# Design review: a minibinder for RecX

The target was the regulatory protein RecX.

Target sequence: MSRSRAVVSSSVSTARHPYEDLIAHLTRTSPLGPGEAARVVADVLSYFSDSTEEYVRRRHGELKSKGFTNDEIFPRIAAELRGRRVAAPELSLRQLRRIVYG

Starting binder sequence: GLEDLFEKVKAESPKTQLILLAAIIVTVEFAGIPVSDEDKELMRKHFREAREVLERRIRKGEADEYEKYNFDLFSRWLERN

Modelled complex:
């Protein structure tokens, strides 16, 4: 059984590095059990992933209206996103372009 | 968006809602992800309501240490945002 290539990552290791400390913290400081904490973190980050795409589109539009070129815009957005404390998926310049243009 | 997240929270019991709202603010702060002004306004609305519930429980002597910690958590976030 290979439920998917994504499942390969989850079935190989429980250490998804950027969220393990957060899940442990929530488990220690709240009535949530470890599974419940993991589920809450996943749900929140799922909505922030959608928010990230919305941010990229809005920010691109803002910078474009100010006269910046795409070659200037996408590296700047990438730098803004790197300020995250959690190692969310790093978006390449190609991926940022895809979010905006499809 | 965040509206869908808060709708999901509202489907839970009042006690579970408070636990989930606290977990959301901790996750958002840990993530360090830029939050739009629109999303901040939505967060303010829900966190203010949670803070009021916890404040009343504290005044009545009904709050445990977890609830007191979360009252402070919501208060600090609202002061910064």
């Amino acid at each position: 059984m290979s439920r998917s290539r994504a499942v390969v990552s989850s079935s190989v290791s429980t250490a998804r590095h950027p969220y393990e400390d957060l899940i442990a913290h929530l488990t220690r400081t709240s009535p949530l059990g470890p599974g419940e904490a993991a589920r809450v973190v996943a749900d929140v980050l799922s909505y922030f992933s959608d928010s990230t795409e919305e941010y990229v589109r809005r920010r691109h539009g803002e910078l474009k209206s100010k006269g910046f070129t795409n070659d200037e815009i996408f590296p700047r957005i990438a730098a803004e996103l790197r300020g995250r404390r959690v190692a969310a998926p790093e978006l390449s310049l190609r991926q940022l372009r895809r979010i905006v243009y499809g | 968006g965040l509206e869908d997240l808060f709708e999901k929270v509202k489907a839970e019991s009042p006690k579970t809602q408070l636990i989930l709202l606290a977990a959301i603010i901790v996750t958002v702060e840990f993530a360090g992800i830029p939050v739009s002004d629109e999303d901040k306004e939505l967060m303010r609305k829900h966190f203010r309501e949670a803070r009021e519930v916890l404040e009343r429980r504290i005044r009545k002597g009904e709050a445990d240490e977890y609830e007191k910690y979360n009252f402070d958590l919501f208060s600090r976030w609202l002061e910064r945002n």

All structures and binding effects described here were predicted by computation, and none was measured.

## 1. L5→F + A31→V

The binder's L5 lay against target V44 and Y47, and its A31 formed a backbone hydrogen bond with target R85. Predicted binding strength for this variant seemed level with the starting design, which remained the baseline.

F5 kept the same partners, while V31 traded the hydrogen bond for contact with target Y19. The binder's K8 also lost its salt bridge to target D43. Gains and losses may have cancelled.

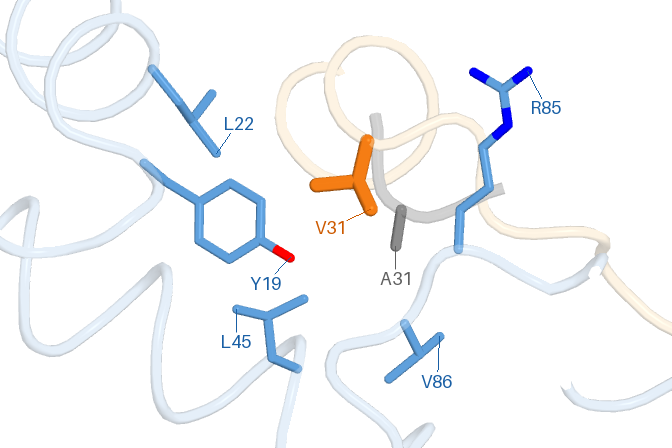
A31→V near target Y19, L22, L45 and R85, with the old side chain gray, the new one orange and target residues blue. Here and below, any dashes link polar atoms that lie close in one sampled model; some don't hold up in repeat predictions, and the text doesn't count them.

## 2. A23→H

The binder's A23, in helix 2, rested on target L26. With histidine there, the binder was predicted to underperform the baseline, and the swap was dropped.

H23 reached target L32 and V40 as well as L26. These neighbors are all hydrophobic, so burying a larger, polar ring probably cost more than the added contact returned.

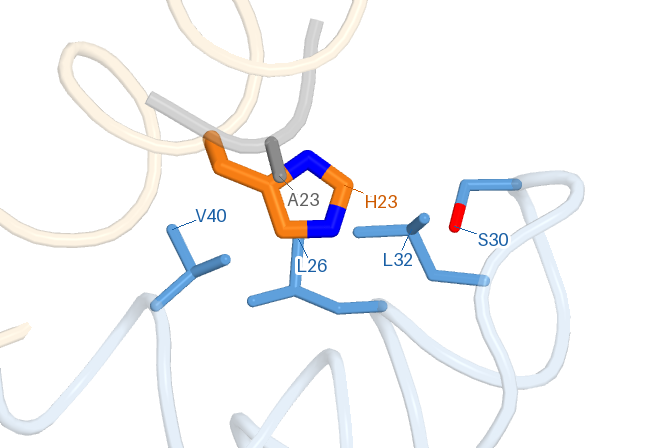
A23→H among target L26, S30, L32 and V40.

## 3. K8→E + L20→V

The binder's K8 paired with target D43 but sat near the positively charged target R39, while its L20 only grazed target V40. The predicted result was no change in binding, so the baseline stood.

E8 had no lasting target contact, and V20 still just brushed V40. Relief from repulsion may have offset the lost salt bridge.

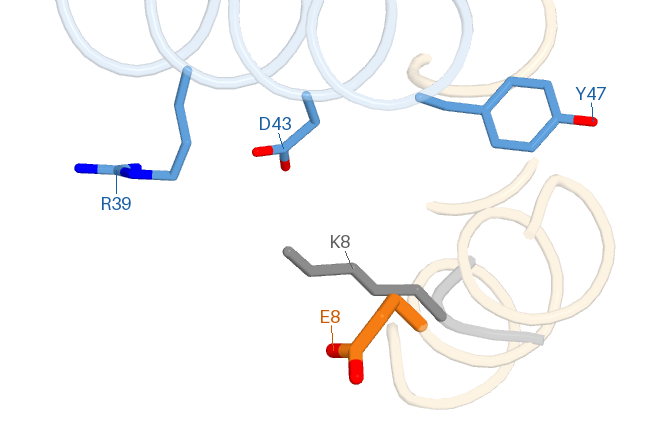
K8→E beside target R39, D43 and Y47.

## 4. L2→V + K8→A

In helix 1, the binder's L2 had no stable partner, and its K8 lay near target D43 and R39. Together, the swaps were predicted to benefit binding, and this variant became the baseline.

The binder repositioned, bringing its V2, L5, I24 and M43 against target F48, while A8 made no steady contact. Fuller burial of that aromatic ring plausibly explained the gain, though neither swap was tested alone.

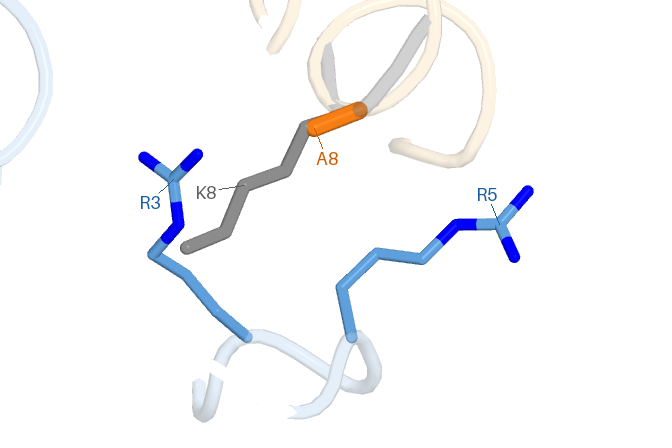
K8→A with target R3 and R5, the old binder overlaid on the new pose.

## 5. E38→D + M43→F

In helix 3, the binder's E38 had no consistent target contact, and its M43 touched target F48. For predicted binding, this variant was a step back from the baseline and was set aside.

D38 remained unengaged. F43 still met F48, but the pose moved and the binder's I24 lost target V44 and F48. A rigid ring may have fitted this cluster less well than flexible methionine, although the other swap could have contributed.

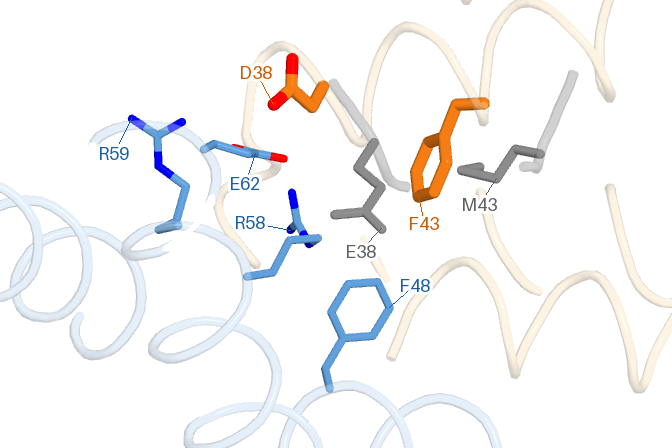
E38→D + M43→F with target F48, R58, R59 and E62.

## 6. I19→T + E38→Q

The binder's I19 lay against target loop residues P31 and L32, while its E38 had no regular partner. In the modelled complex, the variant bound about as favorably as the baseline, which was retained.

T19 kept both loop contacts, perhaps because threonine branches like isoleucine, and Q38 stayed free. The binder's Y69 gained a hydrogen bond to target H25 and contact with T29, but its I24 lost target V44.

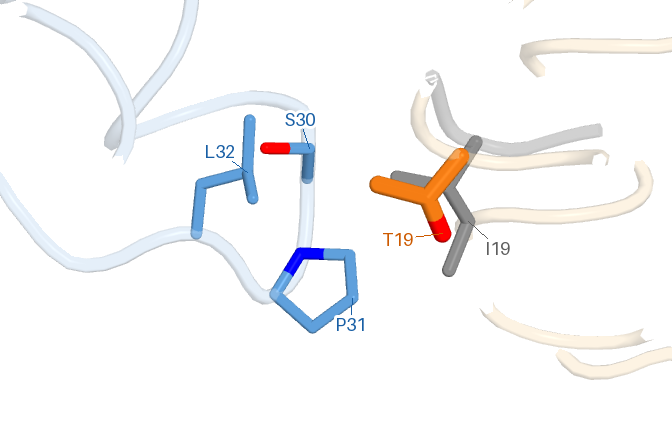
I19→T beside target S30, P31 and L32.

## 7. I25→V + F30→W

In helix 2, the binder's I25 did not engage the target, whereas its F30 touched target D21 and L22. Predicted binding strength seemed higher than for the baseline, and both swaps were carried forward.

W30 kept those partners in a shifted pose, V25 remained uninvolved, and the binder's I24 lost target F48. The larger indole may have covered the site better, but the contacts did not explain the gain or single out either swap.

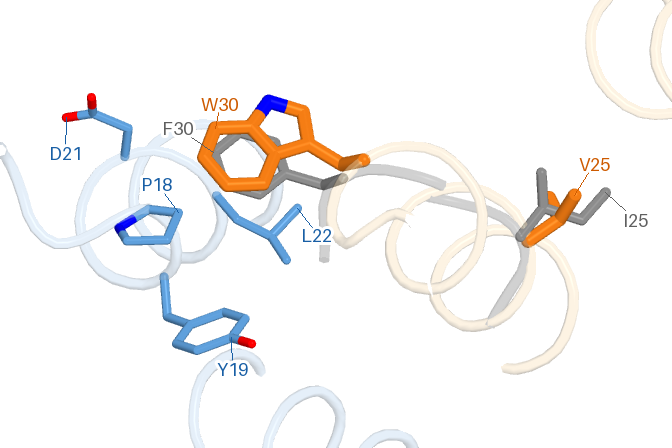
I25→V + F30→W with target P18, Y19, D21 and L22, the old binder overlaid on the new pose.

## 8. E29→A + M43→H

The binder's E29 brushed target R85, and its M43 lay against target F48. This variant was predicted to underperform the baseline by a wide margin and was discarded.

It could not be placed reliably on the target, so its contacts were unknown. Polar histidine may have disturbed the hydrophobic cluster around F48, or removing glutamate may have cost an attraction to R85.

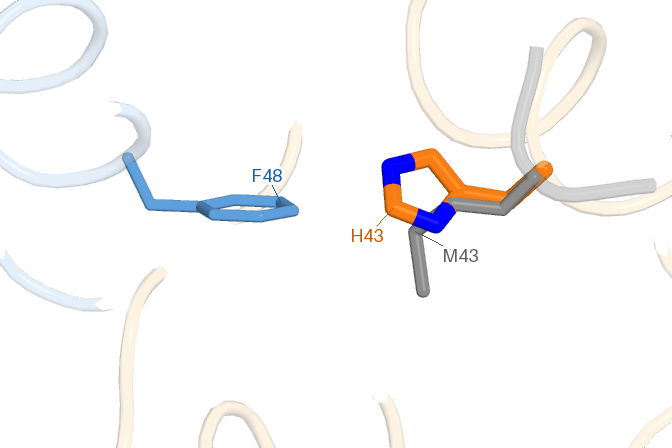
M43→H near target F48, the variant overlaid on the earlier design's pose.

## 9. I19→L + V35→T

The binder's I19 touched target P31 and L32, and its loop residue V35 touched target F48. The predicted outcome was a decline in binding, leaving the baseline in place.

L19 held only P31, T35 merely skimmed target F48 and Y55, and the binder's M43 lost F48. Despite new contacts elsewhere, the altered shape at 19 and added hydroxyl at 35 could each have loosened hydrophobic packing.

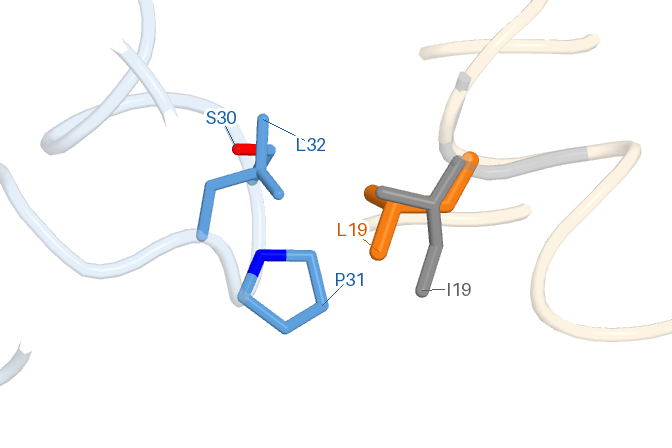
I19→L beside target S30, P31 and L32, the old binder overlaid on the new pose.

## 10. D4→E

The binder's D4 rested against target Y47. Lengthening it to glutamate was predicted to be neutral for binding, and the swap was not kept.

The pose shifted, yet E4 still met Y47. Either acidic side chain apparently served this contact.

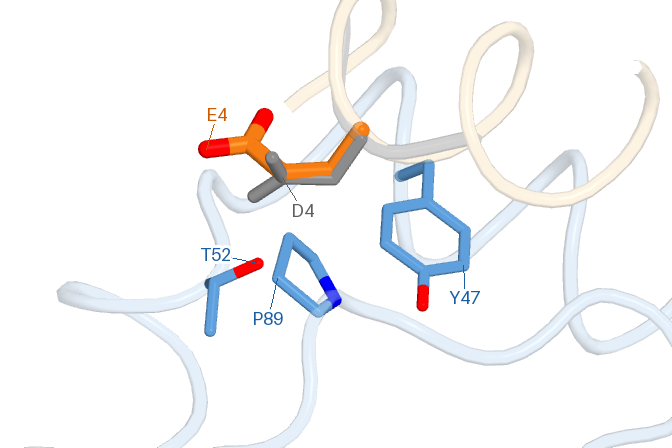
D4→E with target Y47, T52 and P89, the old binder overlaid on the new pose.

## 11. W30→K

The binder's W30 lay over target D21 and L22. In predicted binding, lysine was neither a gain nor a loss, so the baseline kept tryptophan.

K30 touched target L22 and H25, while the binder's L5 lost target V44. Lysine's long aliphatic stem probably replaced some of the ring's packing, suggesting that aromaticity was not essential here.

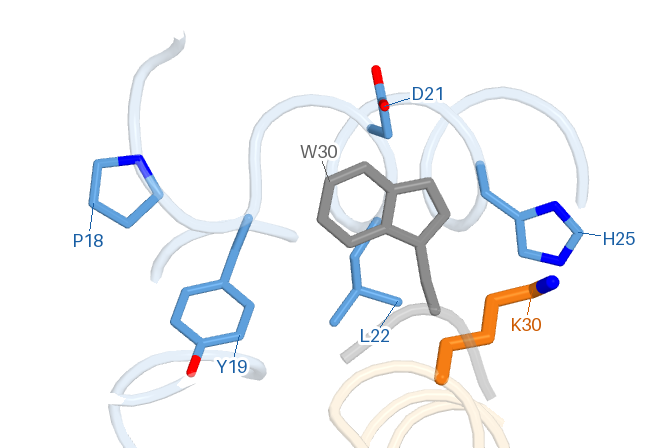
W30→K near target Y19, D21, L22 and H25.

## 12. D37→Y

The binder's D37, in helix 3, had no persistent target contact. In the modelled complex, the tyrosine variant bound about as favorably as the baseline and was not adopted.

Y37 found no partner either, although the binder's A31 gained contact with target Y19. The ring probably added little because it lay outside the interface.

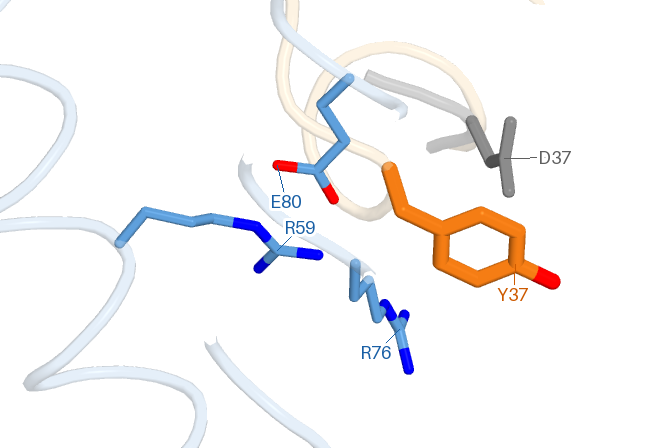
D37→Y with target R59, R76 and E80.

## 13. A31→L

The binder's A31, at the end of helix 2, only just reached target Y19. With leucine, predicted binding strength seemed higher than for the baseline, and this variant replaced it.

L31 nestled against target Y19, L22 and L45. As the pose adjusted, the binder's A23 met target V40 and its Y69 met target T29. Leucine likely filled a hydrophobic hollow that alanine left open. The valine in variant 1 had reached only Y19.

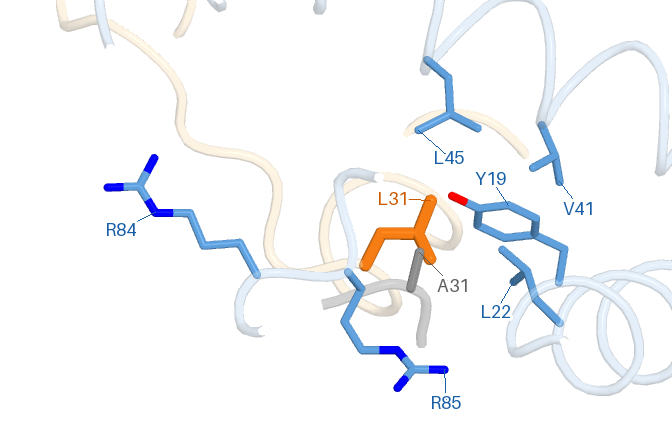
A31→L among target Y19, L22, V41 and L45.

## 14. L5→Y + L31→F

The binder's L5 touched target V44, Y47 and F48, and its L31 touched target Y19, L22 and L45. The variant was predicted to underperform the baseline, so both leucines stayed.

Y5 gained target D43 but lost F48. F31 kept leucine's partners and added target V86 and a backbone hydrogen bond to target R85. However, the binder's A23, I24 and V35 lost target V40, V44 and F48, respectively. Either ring may have been bulky enough to disrupt neighboring contacts.

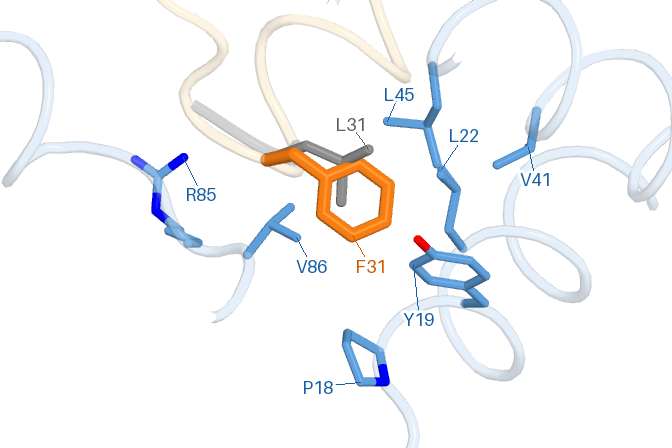
L31→F near target Y19, L22, L45, R85 and V86, the old binder overlaid on the new pose.

## 15. L31→P

The binder's L31 sat against target Y19, L22 and L45. The predicted result of substituting proline was a decline in binding, and the baseline was unchanged.

The binder's P31 retained only Y19. The pose moved, undoing the contacts with target V40 and T29 that had arrived with leucine. Proline was probably too short for the hollow and, lacking a backbone NH, may have distorted the helix end.

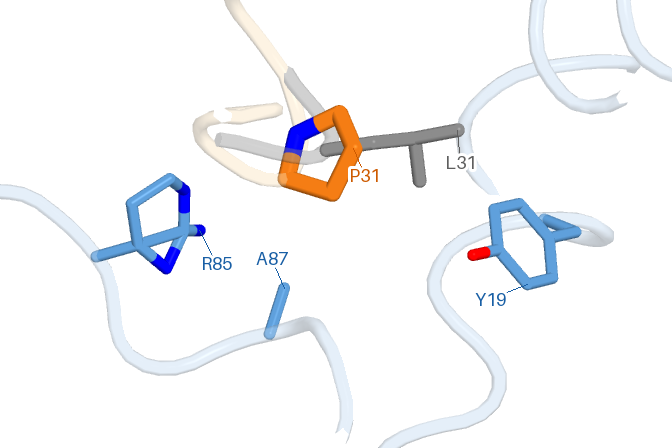
L31→P with target Y19, R85 and A87, the old binder overlaid on the new pose.

## 16. V26→L + W30→S

The binder's V26 touched target L26, and its W30 spanned target D21, L22 and H25. Together, these swaps were predicted to be strongly detrimental to binding and were not kept.

The binder's new L26 still met target L26, but S30 retained only target L22. The pose shifted, and the binder's Y69 lost target T29. Serine likely lacked the reach of phenylalanine, tryptophan or lysine, though crowding by the new leucine could also have mattered.

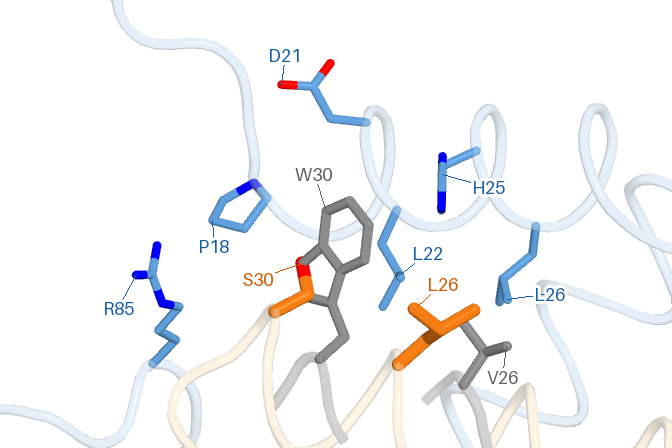
V26→L + W30→S with target D21, L22, H25 and L26.

## Final design and what RecX favors

The best design was variant 13, carrying L2→V + K8→A + I25→V + F30→W + A31→L. Its interface was modelled with confidence, and it was predicted to bind far better than the starting design.

Final binder sequence: GVEDLFEAVKAESPKTQLILLAAIVVTVEWLGIPVSDEDKELMRKHFREAREVLERRIRKGEADEYEKYNFDLFSRWLERN

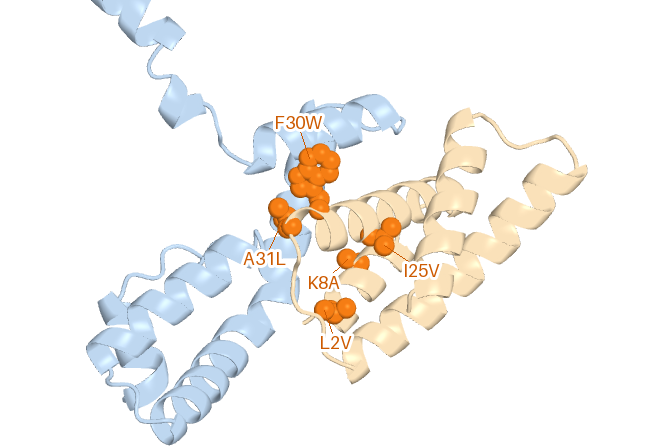
The whole final complex, with the target pale blue, the binder pale orange and side chains differing from the start as orange spheres.

The predictions favored a largely hydrophobic interface built on binder helix 2. The clearest preference was for leucine at binder position 31, against target Y19, L22 and L45. Beside it, position 30 appeared to need a large or long side chain, with tryptophan and lysine performing alike. The binder's V26 and T27 covered target L26, L22, V41 and V44, while small, nonpolar A23 met target V40.

Target F48 was surrounded by the binder's V2, L5, V28, I33, V35 and M43, suggesting a preference for aliphatic side chains there. The binder's D4 and I24 added contacts with target Y47 and V44, respectively. Around target T29 to L32, the binder's Y66, Y69 and branched I19 completed the interface, with threonine tolerated at 19. The salt bridge from binder position 8 appeared dispensable.

The predictions argued against histidine at binder position 23 and proline at 31. Evidence from paired swaps also cautioned, less firmly, against serine at 30, phenylalanine or histidine at 43, L5→Y + L31→F, and I19→L + V35→T. Extra bulk looked most useful where it filled available space without displacing neighboring contacts.